# Fitting an antibody to a Bacillaceae group-specific protein

How does an antibody hold a surface where charges sit right beside greasy side chains? Our target, a group-specific protein from Bacillaceae, offers strands bearing tyrosine, leucine and glutamate, flanked by loops with lysine, arginine and a terminal tryptophan. Covering the nonpolar parts can strip water from their polar neighbors, which then need new partners.

Here is the target: MTQRYFLAAKKRLPIGIFGRKETKRVERDKAFLGSELDFAAIVVREIKKTEIPSHLRNPFCVSITPEGGQFKNGCETNLKCLQLLFNYIQDMKDELFTLEFYTAWYGEENNPVSNYSELNFKDLVSPLQLILADREYVLLTKKDW

And here is our starting antibody Fv: VH: QVQLQESGPGLVKPSETLSLTCTVSGFPVSKSKWHWVRQAPGKGLEWLGVIMPDGKTEYNTPFTSRLTISVDTSKNQFSLKLSSVTAADTAVYYCARNKDSGMLHWGQGTLVTVSS VL: EIVLTQSPDFQSVTPKEKVTITCRASQSVDMFLHWYQQKPDQSPKLLIKHANFLESGIPSRFSGSGSGTDFTLTINSLEAEDAATYYCQQSNELPLTFGQGTKLEIK

Predicted starting complex, target first:
């Protein structure tokens, strides 16, 4: 059972793997001589149009997958994944007026939103604020009014 | 439970200042955006302005020279002052709490009549 | 400033019928369009935020749709208690503006 996370914006969102310590093609072996924390990362991928949840209305949508951890409170790997998501969002806030953030279990992406909220980018001050309940939708915005 | 209550004089003479207070219970006035909205008798809703948690205000264009919105955190209140009123300012005045870009909580409204 | 034009201004309706109210913006308001209900002698009540998100406690017979400039409020099976004036409101930019209102009455 897979929980999926989505970001959608009016501008192209960076894709790739963020936060993993880079090693050569055998990086797993080298990284595993280190800590589990070195493996914790977020993977940002472009989404096929057929996979975009109907609740997301901005044209540029990506999936965000936490690896080595989850977007939940708790252990060090989870907190690193949340911190990486937080940094990813904060690095883009000057270029974005809005950013849609949504999560749902696989196969339930188009089910009714369970909770809607809006958060100003300036009030996003902790990675813990990015912990979403099932089918929670958050609109991040620069609106001061 | 968040509750808002408008208070102030129901009658104001032309050229004087209309002054209203919204008393807020169940939520800190310093932690939200607060709107004033009015409705002339038999007419639609007209947005007047908003005050933000940091004290910044934004006013609807016709009111920028006459309208002041302020906050009193010690009383958990916010206020409206509209100077140089005329009969055109006769309306029911509402205070409202902003949540998620919508105006979720409203006061009951208070009628203010501008008459000699 | 963004002008919101509602249609119709007034409609007399039979209970249990489907009712559709439209709101057209003079320029794009993206998703930032909200719907309010105001019953006689009462304060406005938020029904729908951001075009299609139903506010908590609002009956499921109410729904909203649209983005950009064209928006719709739908009441699937009108109840007698739905007799009211309905307003759209945009929050895409300042000043905030309301539509002129649509009054629904029961036949």
């Amino acid at each position: 059972m897979t929980q999926r996370y989505f970001l959608a914006a009016k501008k192209r969102l960076p894709i790739g793997i963020f936060g993993r310590k880079e090693t050569k093609r055998v990086e797993r072996d080298k990284a595993f001589l280190g800590s589990e924390l070195d493996f914790a990362a977020i993977v940002v991928r472009e989404i096929k149009k057929t996979e975009i949840p109907s609740h997301l209305r901005n044209p540029f949508c990506v999936s965000i997958t936490p690896e080595g951890g989850q977007f939940k409170n708790g252990c060090e790997t989870n907190l690193k994944c949340l911190q990486l998501l937080f940094n990813y969002i904060q690095d883009m806030k000057d270029e974005l007026f809005t950013l849609e953030f949504y999560t749902a279990w696989y196969g339930e992406e188009n089910n009714p939103v369970s909770n809607y909220s809006e958060l100003n980018f300036k009030d996003l001050v902790s990675p813990l604020q990015l912990i979403l309940a099932d089918r929670e939708y958050v609109l991040l915005t620069k609106k001061d009014w | 439970q968040v509750q808002l209550q408008e208070s102030g004089p129901g009658l104001v003479k032309p050229s004087e200042t209309l002054s209203l207070t919204c008393t807020v219970s169940g939520f800190p006035v310093s932690k939200s955006k607060w709107h004033w909205v009015r409705q002339a008798p038999g007419k639609g809703l007209e947005w007047l302005g908003v005050i933000m948690p940091d004290g910044k205000t934004e006013y609807n264009t016709p009111f920028t020279s006459r309208l002041t919105i302020s906050v009193d955190t010690s009383k958990n209140q916010f206020s409206l002052k509209l100077s140089s009123v005329t009969a055109a300012d006769t309306a029911v005045y509402y205070c409202a709490r902003n949540k998620d870009s919508g105006m979720l909580h409203w006061g009951q409204g208070t009628l203010v009549t501008v008459s000699s | 400033e963004i002008v919101l034009t509602q249609s119709p201004d007034f409609q007399s309706v039979t209970p249990k019928e489907k009712v559709t109210i439209t709101c057209r913006a003079s320029q794009s308001v993206d998703m930032f369009l909200h719907w309010y209900q105001q019953k006689p002698d009462q304060s406005p009540k938020l029904l729908i935020k951001h075009a299609n998100f139903l506010e908590s406690g609002i009956p499921s017979r109410f729904s909203g749709s649209g983005s950009g400039t064209d928006f719709t409020l739908t009441i699937n099976s009108l109840e007698a208690e739905d007799a009211a004036t309905y307003y759209c409101q945009q929050s895409n930019e300042l000043p905030l503006t309301f539509g002129q209102g649509t009054k629904l009455e029961i036949k």

All structures and binding effects here come from computation, not measurement. Numbering is sequential along each chain; antibody residues carry VH or VL, and target residues have no prefix. We compare each design with the parent, the best design so far.

## Around the target's tail and L139

We begin with VH K33→S and VL L94→K. The predicted outcome for engagement is essentially no change, so the parent stays. In CDR-H1, the original lysine hydrogen-bonds to the backbone of D144 and W145 and rests against W145. Serine keeps only the D144 bond. In CDR-L3, the new lysine touches W145 as leucine does.

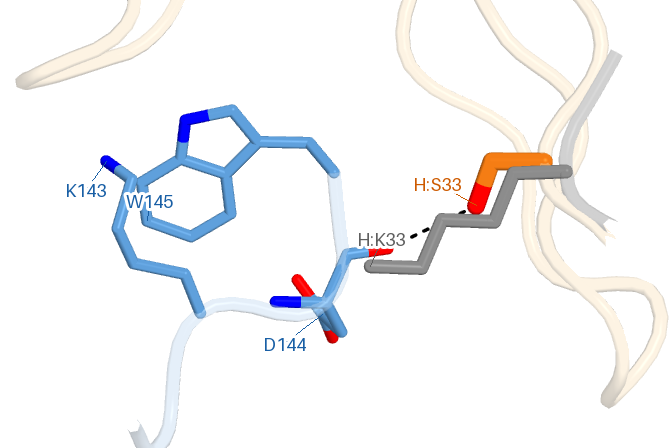
VH K33→S beside K143, D144 and W145, with the old side chain gray, the new one orange and target residues blue. Only one of the repeated predictions is pictured each time, with dashes for its possible hydrogen bonds; the discussion ignores those that don't recur across predictions.

The VL M31→I variant is expected to keep the parent's affinity, and is not carried forward. Both nonpolar side chains lie against R57 and L139 from CDR-L1, apparently doing the same job.

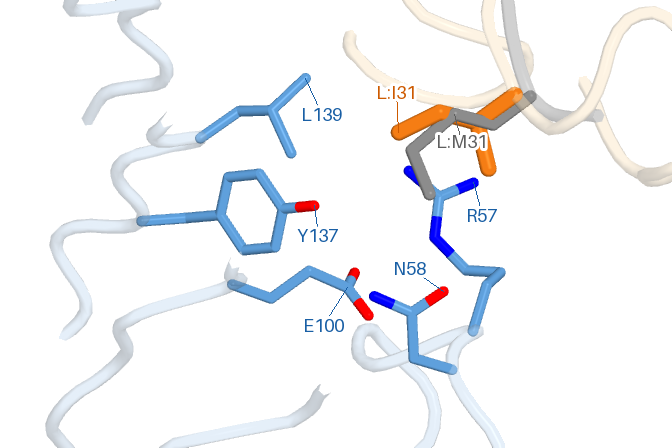
VL M31→I near R57 and L139.

Now take VH K33→D with VH D100→Y. The modelled variant binds far less favorably. In the parent, VH D100 of CDR-H3 lies along Y116, S117 and E118 and bonds to the E118 backbone. The variant has no reliable pose, so we cannot trace new contacts or apportion blame.

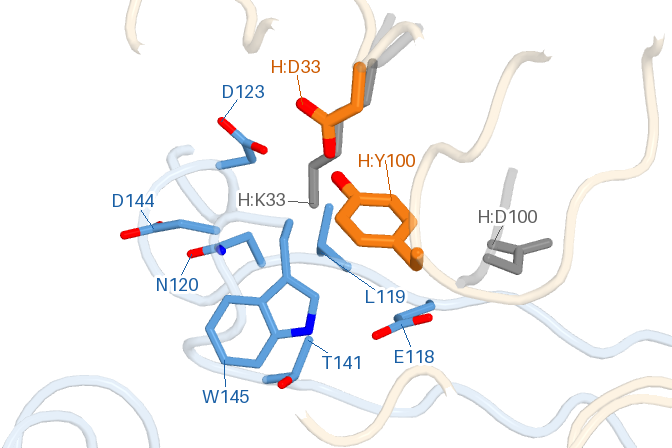
VH K33→D and VH D100→Y laid onto the parent's pose, near E118, D144 and W145.

What about VH K33→A alone? The predicted outcome is a large loss. Again the pose is uncertain, but alanine lacks the side-chain hydrogen-bond donor that lysine and serine share, suggesting that a bond to the tail's backbone matters.

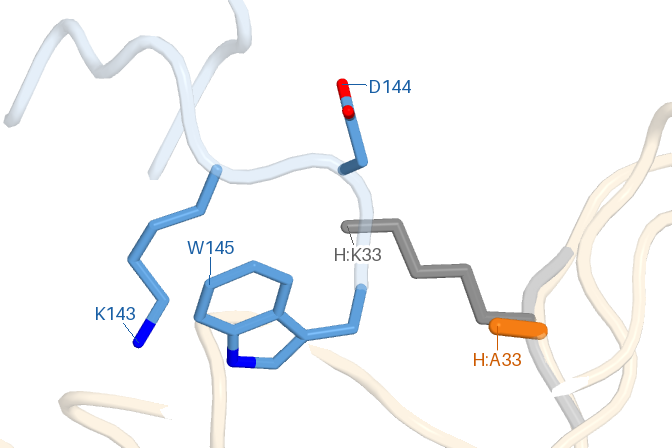
VH K33→A beside K143, D144 and W145.

## Between R57 and E118

Next come VL H50→G and VL A51→G in CDR-L2. This variant is predicted to gain affinity and becomes the parent. VL position 50 gives up its packing and hydrogen bond with Y116 but keeps its backbone bond to R57, while VL position 51 still only grazes R57. That arginine gains a bond to the VL G66 backbone and loses one to VL N52. Perhaps the glycines let the loop settle differently, though we cannot credit either alone.

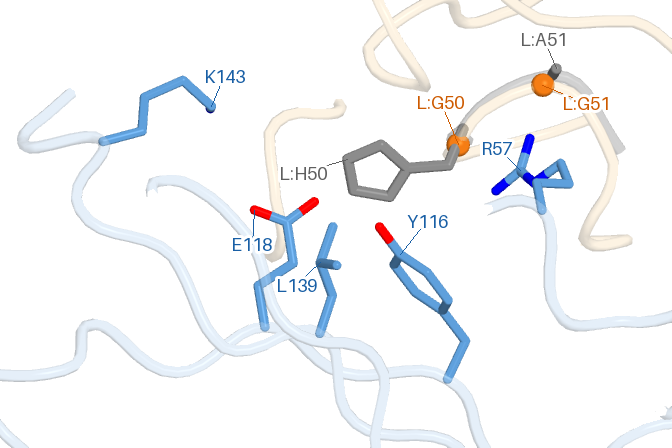
VL H50→G and VL A51→G near R57 and Y116.

With VH S101→F, the modelled antibody binds less favorably. This CDR-H3 serine hydrogen-bonds to E118 and K143; phenylalanine instead presses against both, plus Y116 and L139. Covering two charges without offering a polar partner probably costs more than the packing returns.

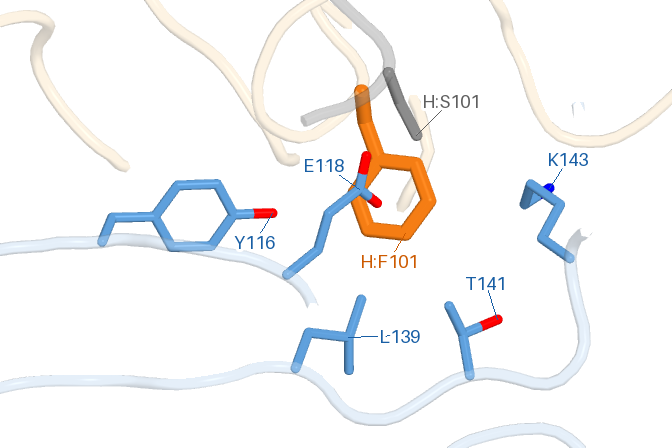
VH S101→F among Y116, E118, L139 and K143.

For VL G50→Q with VL E93→F, the predicted outcome is about even, and the parent stays. Glutamine keeps the R57 backbone bond and adds bonds to Y116 and E118, while VH S101 loses its bond to K143. Either residue at VL position 93 merely brushes W145. So glycine seems not to be essential at VL position 50.

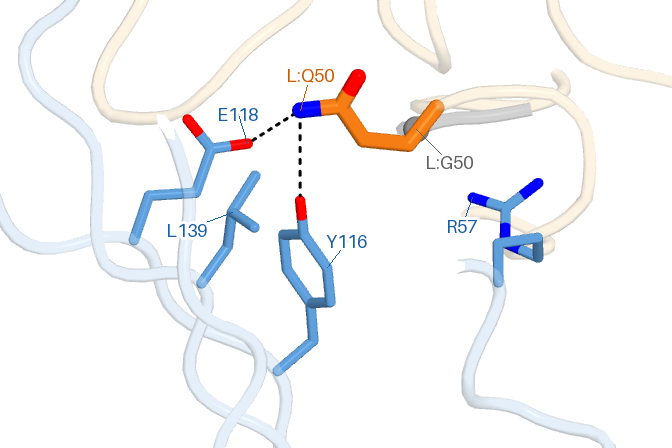
VL G50→Q near R57, Y116 and E118.

## The heavy-chain loops and CDR-L1

Pairing VH K33→S with VL D30→E is expected to preserve affinity, leaving the parent in place. Serine touches W145 and bonds to its backbone, which fits our donor idea. In CDR-L1, glutamate maintains aspartate's salt bridge with K10.

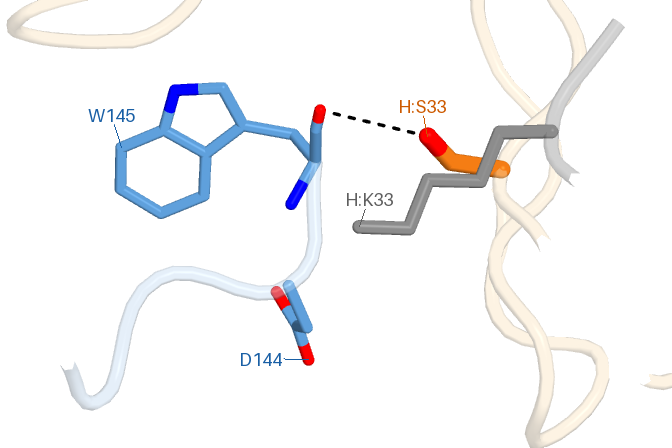
VH K33→S beside D144 and W145.

In simulations, VH L104→V binds about as favorably as the parent, which we keep. Neither side chain makes lasting contact with the target from this CDR-H3 position.

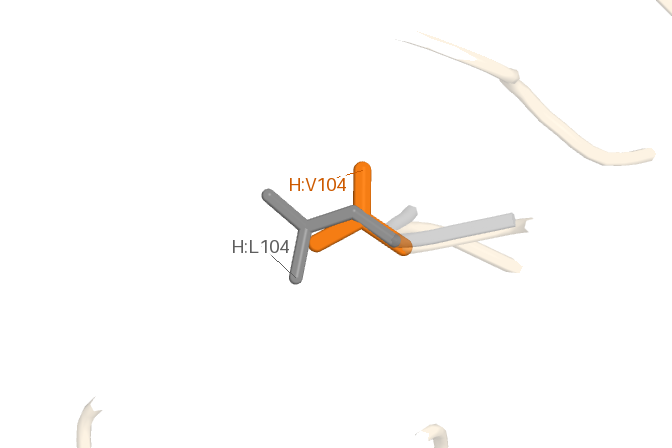
VH L104→V, with no target residue close enough to draw.

Now consider VH D100→L with VL L96→P. The predicted outcome is a loss. The new leucine meets E118, T141 and K143 but lacks aspartate's bond to the E118 backbone. Proline in CDR-L3 sits against W145, which its predecessor hardly reaches. The missing bond could be responsible, but so could proline's constraint on its loop.

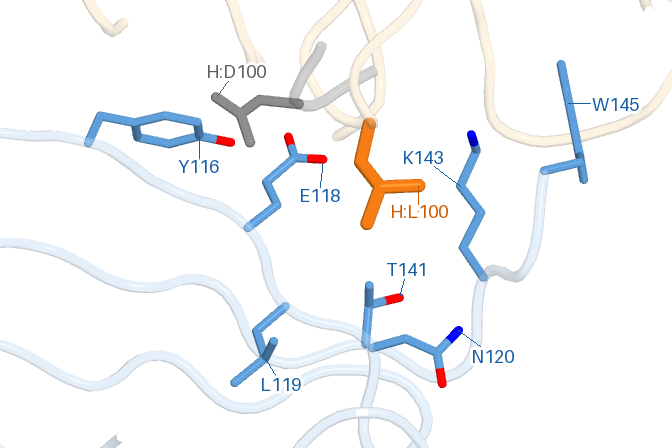
VH D100→L near E118, T141 and K143.

The VL F32→K variant is predicted to hold the parent's affinity, and is set aside. The CDR-L1 phenylalanine covers T98, L139 and K143. Lysine lies against L139 and T141 and hydrogen-bonds to T141, so its long chain and polar tip may compensate for the ring.

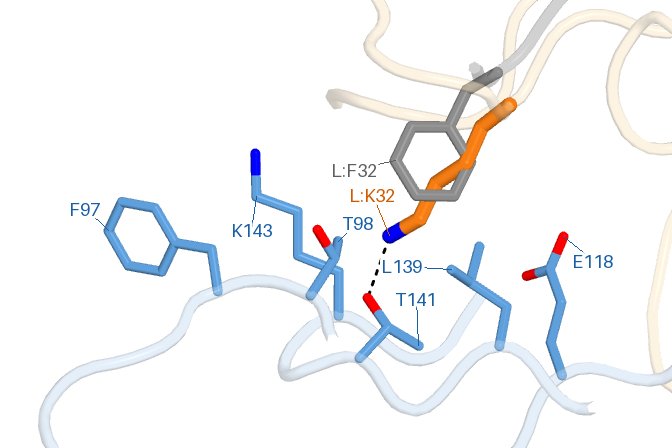
VL F32→K near T98, L139, T141 and K143.

## Around K143 and W145

In simulations, VL S91→W binds about as well as the parent and does not replace it. This CDR-L3 serine has only glancing contact with K143 and W145. Tryptophan leans on W145 and bonds through its backbone to K143, but losing the bonds from VH K33 to D144 and VH S101 to K143 may offset that.

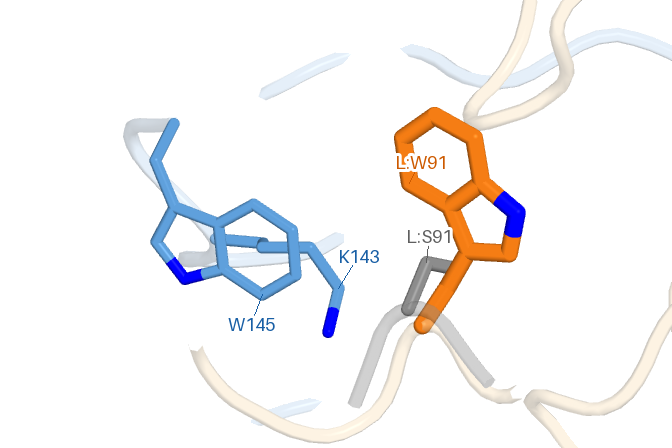
VL S91→W beside K143 and W145.

For VL S91→F, the predicted outcome is again no real change, and the parent stands. The same backbone bond to K143 appears, while VL F32 loses contact with that lysine, perhaps another even trade.

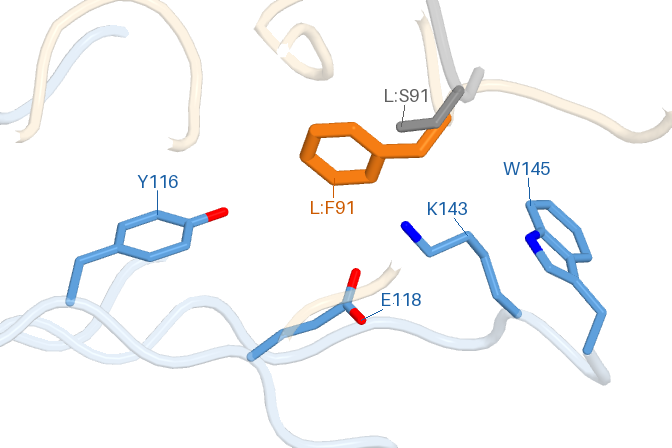
VL S91→F near Y116, E118, K143 and W145.

## The edges of CDR-H2 and CDR-H3

The VH E58→S variant is predicted to gain affinity and becomes the parent. Neither residue steadily touches the target from CDR-H2, but VH H35 and VH M52 now rest against W145, while VH D100 loses its E118 backbone bond. Removing a negative charge might ease the approach of the acidic tail, though the contacts do not establish that.

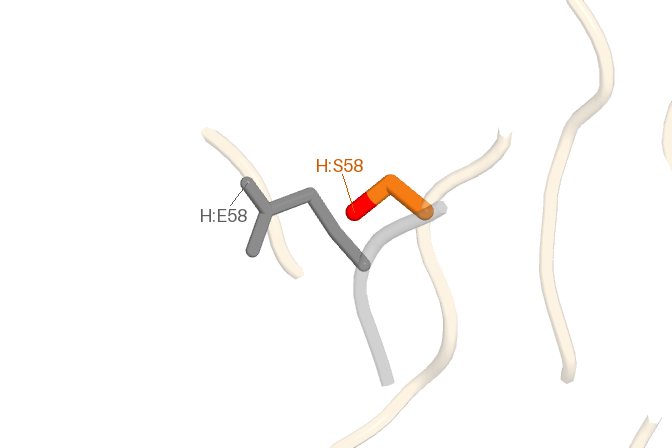
VH E58→S, with no target residue close enough to draw.

With VH G102→A, the modelled antibody binds far more favorably, and we carry this mutation forward too. Neither residue makes steady target contact. Nearby, however, VH D100 regains its E118 backbone bond and VH S101 bonds to K143. Alanine restricts backbone freedom, so it may hold CDR-H3 in a shape that suits those bonds.

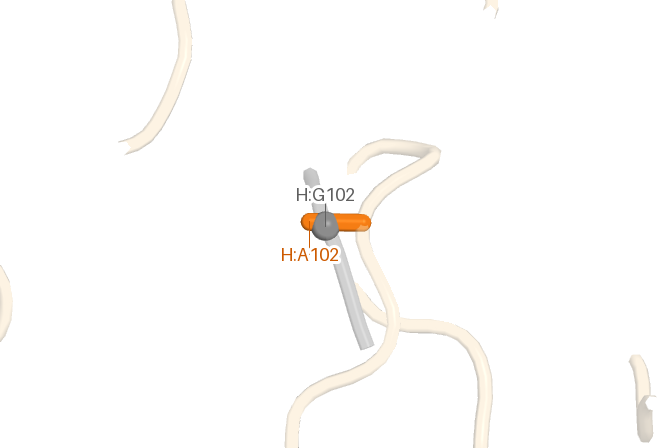
VH G102→A, with no target residue within drawing range.

## CDR-H1 and the light-chain loops

Next we combine VH K33→D with VL M31→W. The predicted outcome is a large loss. Aspartate still touches W145 but loses lysine's bond to its backbone, while tryptophan meets the same residues as methionine: R57, N58, E100 and L139. An acid facing the acidic tail is the likelier culprit, although tryptophan's bulk may contribute.

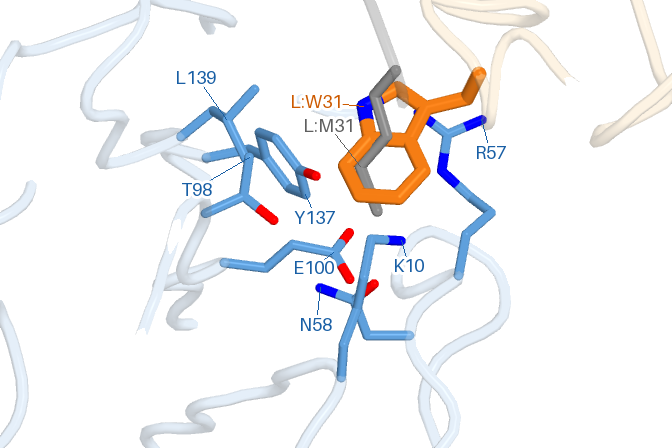
VL M31→W near R57, N58, E100 and L139.

The VL S91→Y variant is expected to lose a great deal of affinity. In this parent, serine bonds through its backbone to K143 and W145. Tyrosine keeps the first bond, drops the second and adds bonds to Y116 and E118, while VH H35 loses contact with W145 and VH D100 stops packing against E118. It may be displacing useful neighbors. Because the other aromatics are tolerated in an earlier parent, we cannot separate the hydroxyl's effect from that of the changed surroundings.

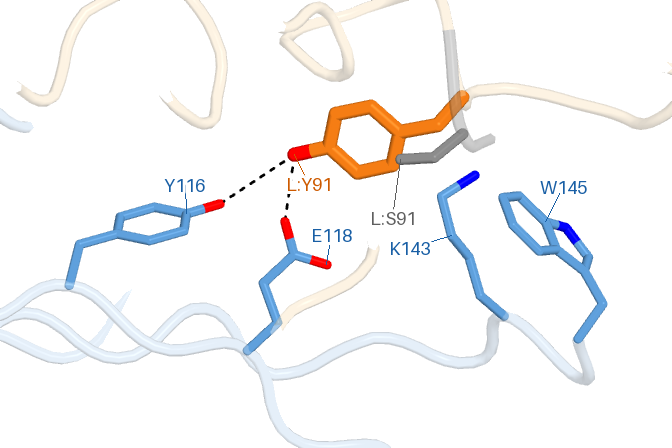
VL S91→Y among Y116, E118, K143 and W145.

## The whole interface

Our best design carries VH E58→S, VH G102→A, VL H50→G and VL A51→G. It is predicted to bind far better than the start, with a confidently modelled interface.

Here is its sequence: VH: QVQLQESGPGLVKPSETLSLTCTVSGFPVSKSKWHWVRQAPGKGLEWLGVIMPDGKTSYNTPFTSRLTISVDTSKNQFSLKLSSVTAADTAVYYCARNKDSAMLHWGQGTLVTVSS VL: EIVLTQSPDFQSVTPKEKVTITCRASQSVDMFLHWYQQKPDQSPKLLIKGGNFLESGIPSRFSGSGSGTDFTLTINSLEAEDAATYYCQQSNELPLTFGQGTKLEIK

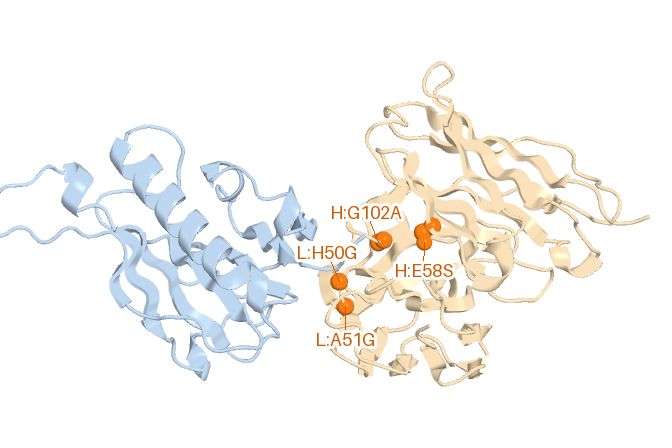
The final complex, with the target pale blue, the antibody pale orange and side chains that differ from the start as orange spheres.

So what does this target want? At its tail, the predictions favor a hydrogen-bond donor at VH position 33, lysine or apparently serine, with VH H35, VH M52, VL L94 and VL L96 surrounding W145. At E118 and K143, they favor the small polar pair VH D100 and VH S101. Away from direct contact, they prefer alanine at VH position 102 and serine at VH position 58.

On the light chain, the favored arrangement places an acid at VL position 30 opposite K10, VL M31 and VL F32 over L139, and VL F53 against Y116 and Y137. A glycine pair in CDR-L2 sits beside R57, and VL S91 offers its backbone to the tail.

The predictions argue against alanine and probably aspartate at VH position 33, phenylalanine at VH position 101, and tyrosine at VL position 91 in this setting. Hydrophobic replacements for VH D100 are also suspect, though they appear only alongside other mutations.